# A minibinder against a bacterial 3-oxoacyl-ACP reductase

The binder covered a largely hydrophobic surface of this reductase, made up of a β-strand and the helices on either side of it. The starting design was a 71-residue minibinder.

Target: MTDTDQIAALAKRLAAKRFDLLFVNAGVKNDDRDTTADVSTDEFNRVMVTNALSPMRVIESLKNLVQPTGTIAVMSSGQGSIANNDNGNYDVYRGSKAALNMFMRSFAARHRDDGRCLLIMAPGWVRTDMGGPQAHLTIEESIPNLVKTVSAQAGKAGLQYLDYLGRTVPW

Starting design: EEEEFEEEDYGDDYDENDKTLSAQIYRELKKEFKKELKTNPKLKSIPNIHIVFLDGGIASFTVTRKKKKKQ

The predicted pose of the binder on its target:
Amino acid sequence: MTDTDQIAALAKRLAAKRFDLLFVNAGVKNDDRDTTADVSTDEFNRVMVTNALSPMRVIESLKNLVQPTGTIAVMSSGQGSIANNDNGNYDVYRGSKAALNMFMRSFAARHRDDGRCLLIMAPGWVRTDMGGPQAHLTIEESIPNLVKTVSAQAGKAGLQYLDYLGRTVPW
Amino acid sequence: EEEEFEEEDYGDDYDENDKTLSAQIYRELKKEFKKELKTNPKLKSIPNIHIVFLDGGIASFTVTRKKKKKQ
């Protein structure tokens, strides 16, 4: 069953429902540290489809089920910020989240008259594979705050790129 | 005082013993959005939350505030 087939089936199952919030969380494990010099075409496509294209397919397929005053939010990453990319590791992952952010910006521009709250969320936690002595944010620290941040934006039309504490993330 | 919520799960549910980061995130999001809907006064008029998760397939849940027709 393809990605588009699964999304179509979900949309059909939900067709009679209406939502005040659509929250899309998608992502592959960060198990590939290949640079653009090393990554296979297949791995590149997998990461880009899963992290950027598929979330937008869900949003495009389900958008009319969201109330006109509702919220559409997507889980992205602070690593998708171009302005904050000083480290340069995780080339494909970072690229995939930046692509998701751009797709959301294009979506917002196409729907600027519709009044919905649109959110790109950065959860801010540290990946478990980094290791070392540095403290890192846990799921239990990040997600409760992220949920409160999303809820606090209800009714604010337009697109925002926010971290789990409601701070603006530079594009 | 007496609010009822209807929850529905769709797609391939994560096993409760699944320790992957994706599964942990899904479970925590589900828990925290349910809690936020129940406890935040600003959200009493927002009846539904939908989360879609695409790691290896589509898992989804909805929470709907039940509208009482009869007592």

All structures and outcomes here came from computational prediction, and none was measured. Each variant was compared with the reference, meaning the best design up to that point. Swaps always refer to binder residues.

## 1. E28→H + N48→Q

The E28→H + N48→Q variant looked like a wash in the prediction. In the binder's helix, H28 kept its hold on target I139 and I143 and removed a negative charge near target E140. On the second strand, Q48 lost the asparagine's hydrogen bonds to target R18, D20 and L21, at no evident net cost.

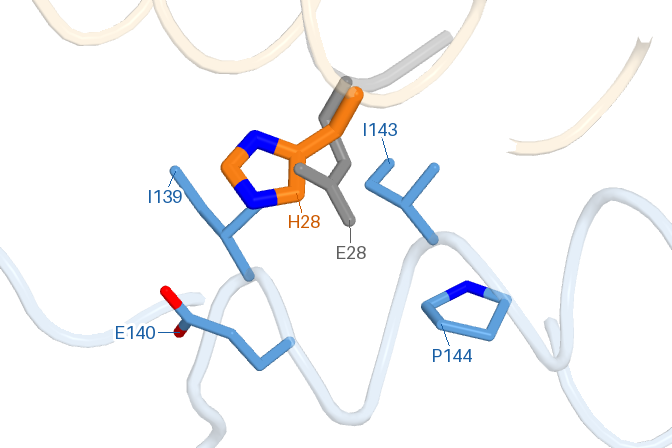
E28→H beside target I139, E140 and I143, with the old side chain gray, the new one orange and target residues blue. In every panel, a dashed line is a polar contact in that particular model; the text follows the consensus of the predictions, so the two can differ.

## 2. F53→P

The F53→P variant was predicted to bind less tightly than the reference. The loop phenylalanine had rested against target N25, which the smaller proline hardly reached, and that may explain the loss.

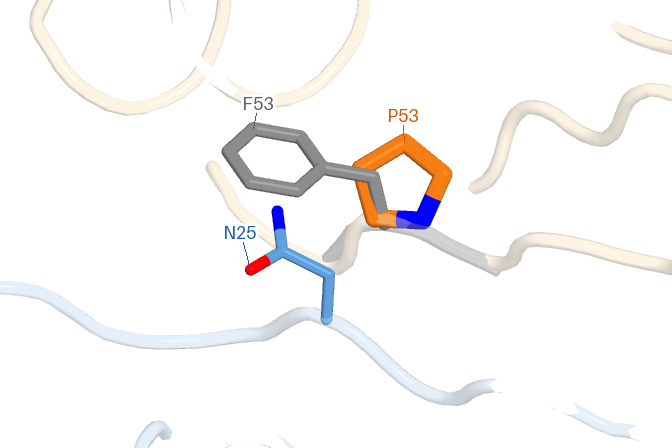
F53→P beside target N25.

## 3. I46→F + P47→A + S60→Y

With I46→F + P47→A + S60→Y, the design was a tighter predicted binder and became the reference. On the third strand, Y60 extended serine's contact with target L10 to L14 and hydrogen-bonded to R13. F46 moved from target D20 to L21. A47 met target F19 and took over binder H50's backbone hydrogen bonds to target L21 and F23.

The second strand had evidently slid along the target, bringing binder I49 and I51 into hydrophobic sites. Replacing proline frees a backbone NH for strand pairing, which may have helped, but no swap was tested alone.

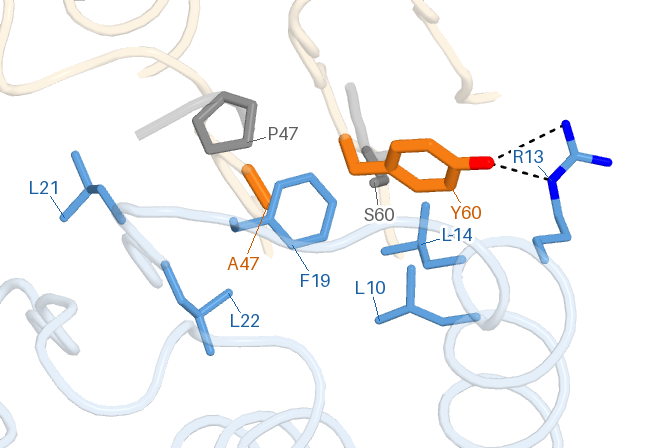
P47→A and S60→Y near target L10, R13, L14 and F19, with the old binder laid onto the new pose.

## 4. A47→L

With A47→L, predicted binding suffered. Leucine kept the strand pairing and reached beyond target F19 to L14 and L22. However, binder I49, I58 and T62 lost contact with target V24, L10 and K17, respectively, so the extra bulk may have unsettled its neighbors.

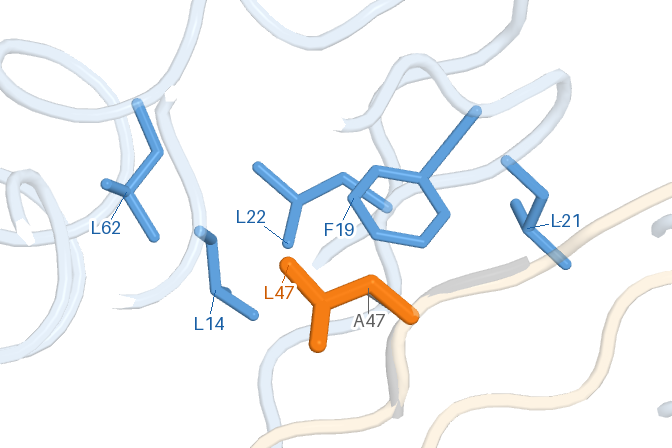
A47→L among target L14, F19 and L22.

## 5. E8→W + I49→M

Following E8→W + I49→M, the binder was expected to hold the target less tightly. On the first strand, tryptophan gave up the glutamate's salt bridge to target K17. M49 still met target L10, L22 and V24 but lost V58 and L62. Either loss could have been responsible.

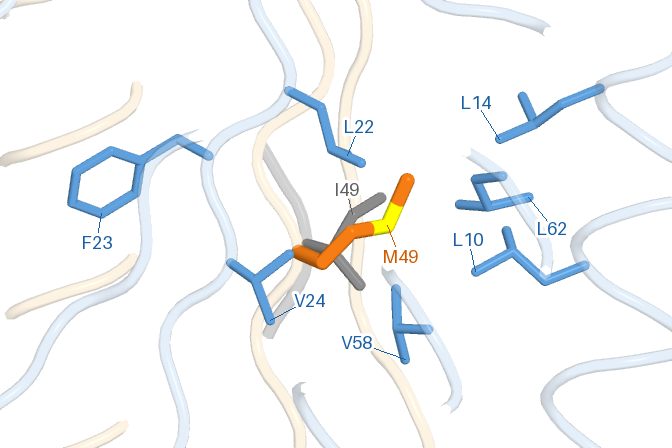
I49→M near target L10, L22, V24, V58 and L62.

## 6. E32→V + F33→L

Here E32→V + F33→L kept predicted binding steady. In the helix, V32 covered target I143, P144 and V147 as glutamate had. L33 retained target V147 but fell short of L21, F23 and V150. The contacts did not explain why that was tolerated.

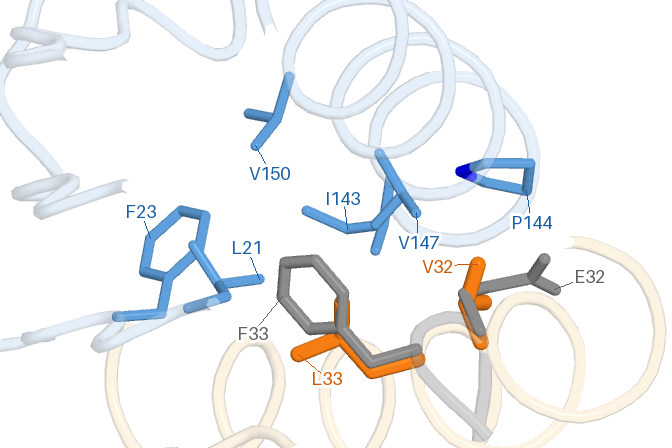
E32→V and F33→L facing target F23, I143, V147 and V150.

## 7. E32→P + E36→K + F46→L

The E32→P + E36→K + F46→L variant looked like a large step backward, with no reliably modelled complex. Previously, E32 and E36 had lain along the target helix from I143 to S151, and F46 against target L21. A proline inside the binder's helix was a plausible cause, since it breaks helical hydrogen bonding, but it was not isolated.

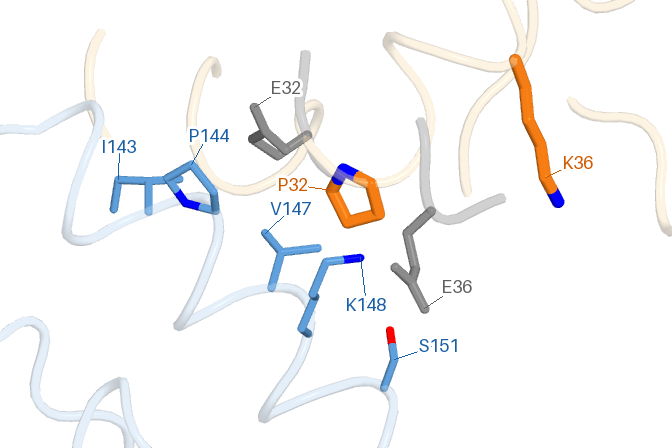
E32→P and E36→K near target I143, V147 and S151, with the variant laid onto the earlier design's pose.

## 8. I51→L

The I51→L variant was predicted to bind about as tightly as the reference. Leucine kept the contacts with target A26, S54, P55 and V58, touched V24, and added a backbone hydrogen bond to G27. This site at the end of the second strand apparently accepted either aliphatic shape.

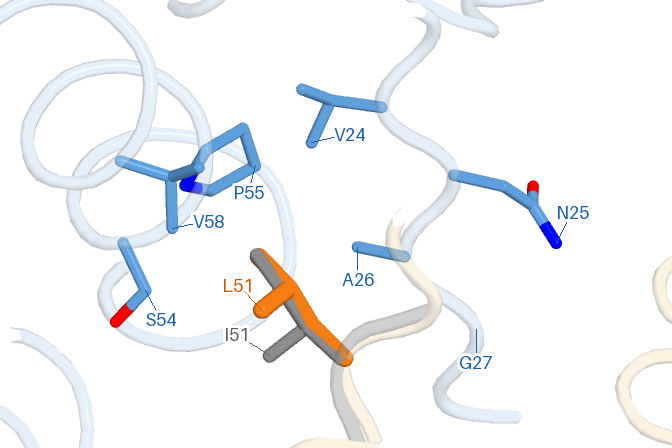
I51→L among target V24, A26, S54, P55 and V58.

## 9. E28→H + I49→W

E28→H + I49→W gave a binder of about the same predicted strength. H28 lay against target I139, E140 and I143. The pose shifted, and W49 met target L21, abandoning isoleucine's pocket around L22 and its pairing with F23 and N25. New contacts from the binder's helix to target W125 and K148 may have compensated.

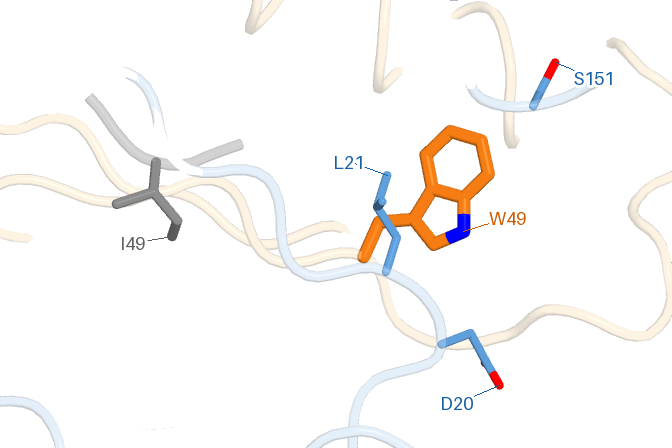
I49→W near target D20 and L21, with the old binder laid onto the new pose.

## 10. L43→Y + F46→M

With L43→Y + F46→M, predicted binding was essentially unaffected. The loop tyrosine kept leucine's contact with target L21, and its hydroxyl could now hydrogen-bond to S151. M46 left target L21 for F19, trading one hydrophobic partner for another.

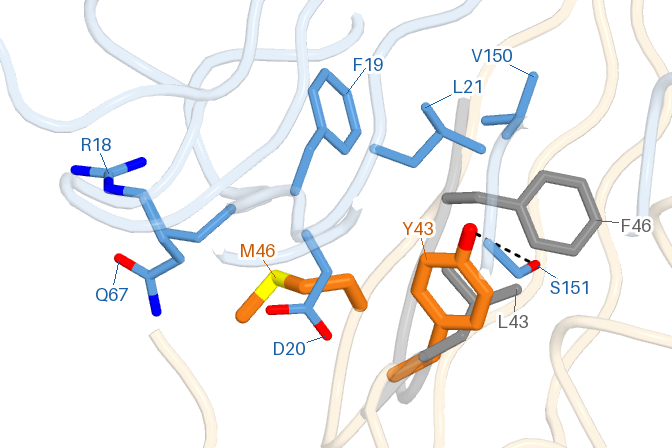
L43→Y and F46→M near target F19, L21 and S151.

## 11. Y10→K + F33→Y + I49→D

Following Y10→K + F33→Y + I49→D, the binder was expected to bind far less tightly. The pose moved, K10 lost the tyrosine's contact with target R13, and Y33 lost target V150. D49 made no lasting contact, forfeiting both pocket and strand pairing. A carboxylate is costly to bury among leucines and valines, making it the likeliest of the three causes.

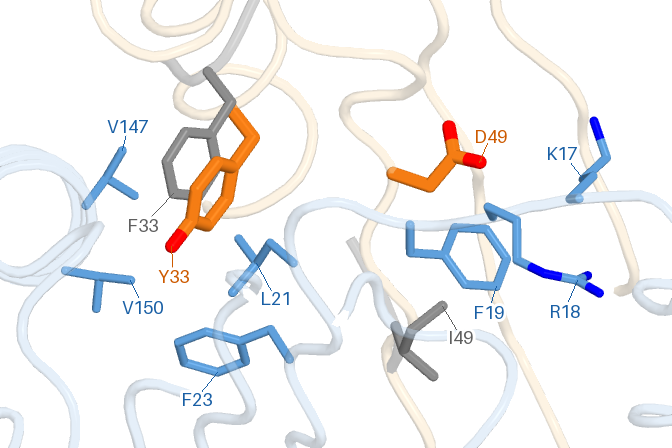
I49→D and F33→Y near target F19, L21, F23 and V147, with the old binder laid onto the new pose.

## 12. N48→L

Here N48→L raised predicted binding, and the variant became the reference. Asparagine had only grazed target F23, whereas leucine settled against it, a nonpolar side chain presumably suiting the aromatic ring. Binder S22 and H50 also gained hydrogen bonds to target N25.

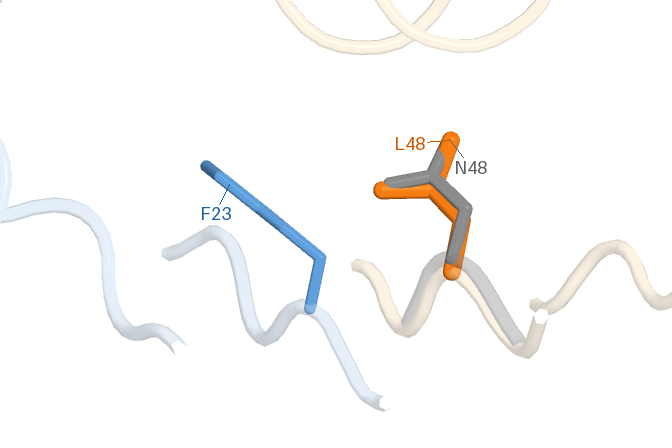
N48→L beside target F23.

## 13. E28→Q

The E28→Q variant looked like a wash in the model. Glutamine kept the contacts with target I139 and I143 while removing the like charge near E140, suggesting that this repulsion mattered little.

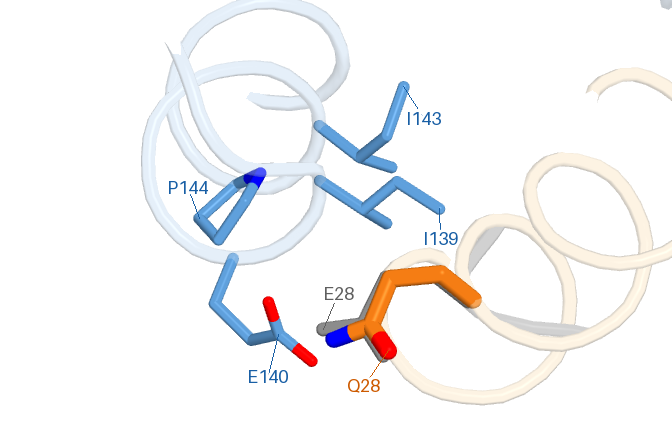
E28→Q beside target I139, E140 and I143.

## 14. A47→L

On the reference carrying L48, the A47→L variant was predicted to bind about equally well. Leucine again added target L14 and L22, while binder I49 lost target L10 and L22. The two side chains seemed to compete for the same space, although the contacts did not show why the earlier penalty had gone.

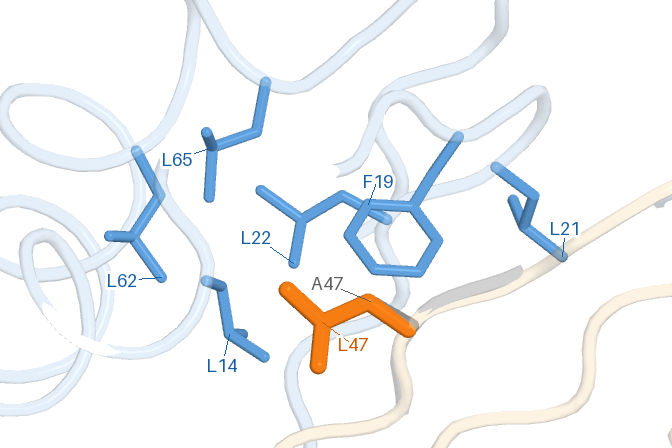
A47→L among target L14, F19, L22 and L62.

## 15. L48→I + F53→P

L48→I + F53→P produced a tighter predicted binder, which became the reference. I48 only brushed target F23, and P53 exchanged the phenylalanine's contacts with target R46 and T50 for V28. Binder H50 and G56 gained hydrogen bonds to target N25 and T2, respectively.

Proline had been unfavorable in variant 2, but the strand had since slid, placing this loop in different surroundings. Isoleucine also favors β-strands, so the credit could not be assigned to either swap.

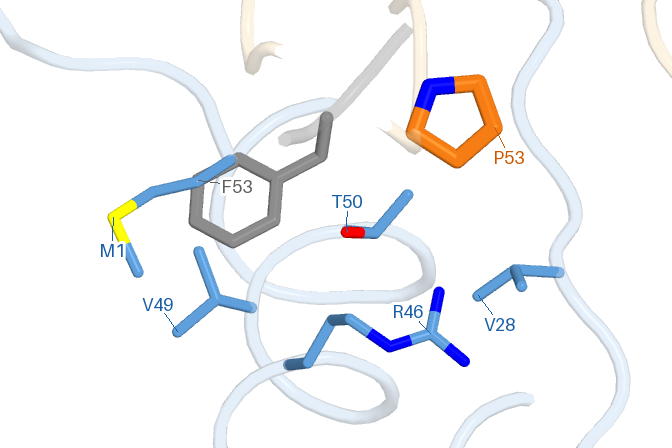
F53→P near target V28, R46 and T50.

## 16. E28→Q

With E28→Q on the new reference, predicted binding was again about unchanged. Q28 covered target I139 and I143 as glutamate had, and removing the charge near E140 still brought no evident benefit.

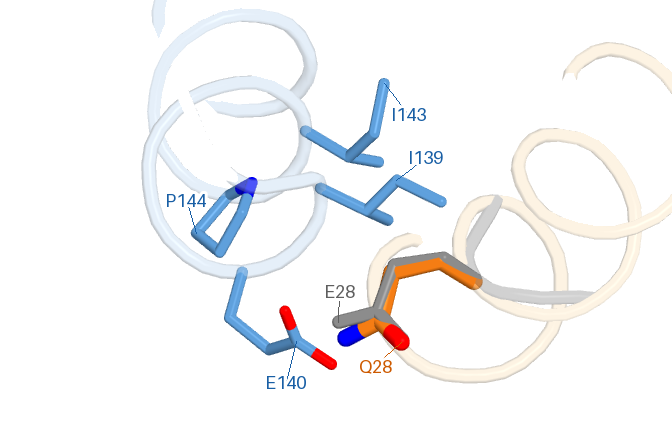
E28→Q next to target I139, E140, I143 and P144.

## 17. F46→K + A47→L

Following F46→K + A47→L, the binder was expected to bind far less tightly. K46 still touched target L21, and L47 again reached target L14 and L22, but binder S22, H50 and G56 lost hydrogen bonds to target N25 or T2. A charge beside a hydrophobic patch may have been costly, though leucine at 47 had also hurt once on its own.

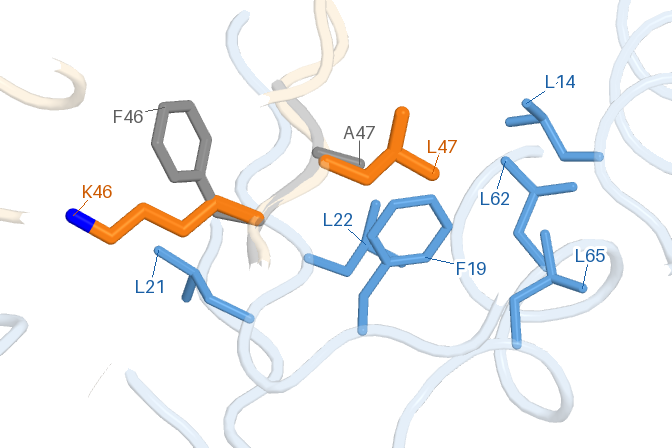
F46→K and A47→L near target L14, F19, L21 and L22.

## The best design

The best design was variant 15, predicted with a confident interface and far stronger binding than the start. It carried I46→F + P47→A + N48→I + F53→P + S60→Y.

Final design: EEEEFEEEDYGDDYDENDKTLSAQIYRELKKEFKKELKTNPKLKSFAIIHIVPLDGGIAYFTVTRKKKKKQ

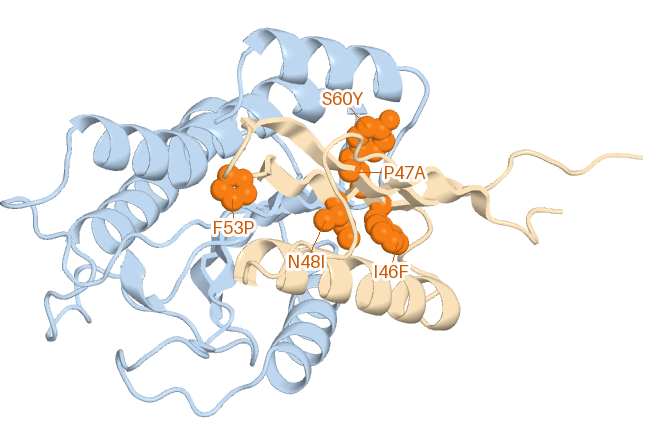
The final complex, with the target pale blue, the binder pale orange and side chains that differ from the start as orange spheres.

## What this target wants

The predictions favored a binder strand, positions 45 to 51, paired with target D20 to N25. Along it they favored a hydrophobic residue at 46, alanine at 47, leucine or isoleucine at 48 and 51, and isoleucine at 49 in the pocket of target L10, L22, V58 and L62. The best design also had proline at 53, which was favored only after the strand slid and together with I48, and tyrosine at 60 against target L10, R13 and L14.

Binder helix positions 25, 28, 29, 32, 33 and 36 covered target F23 and the stretch from I139 to S151. This side tolerated several swaps, and neutralizing binder E28 brought no predicted gain.

The largest predicted losses came with a charge at 46 or 49 or a proline in the helix, always alongside other swaps, so these are best avoided. Leucine at 47 added contacts but never improved predicted binding.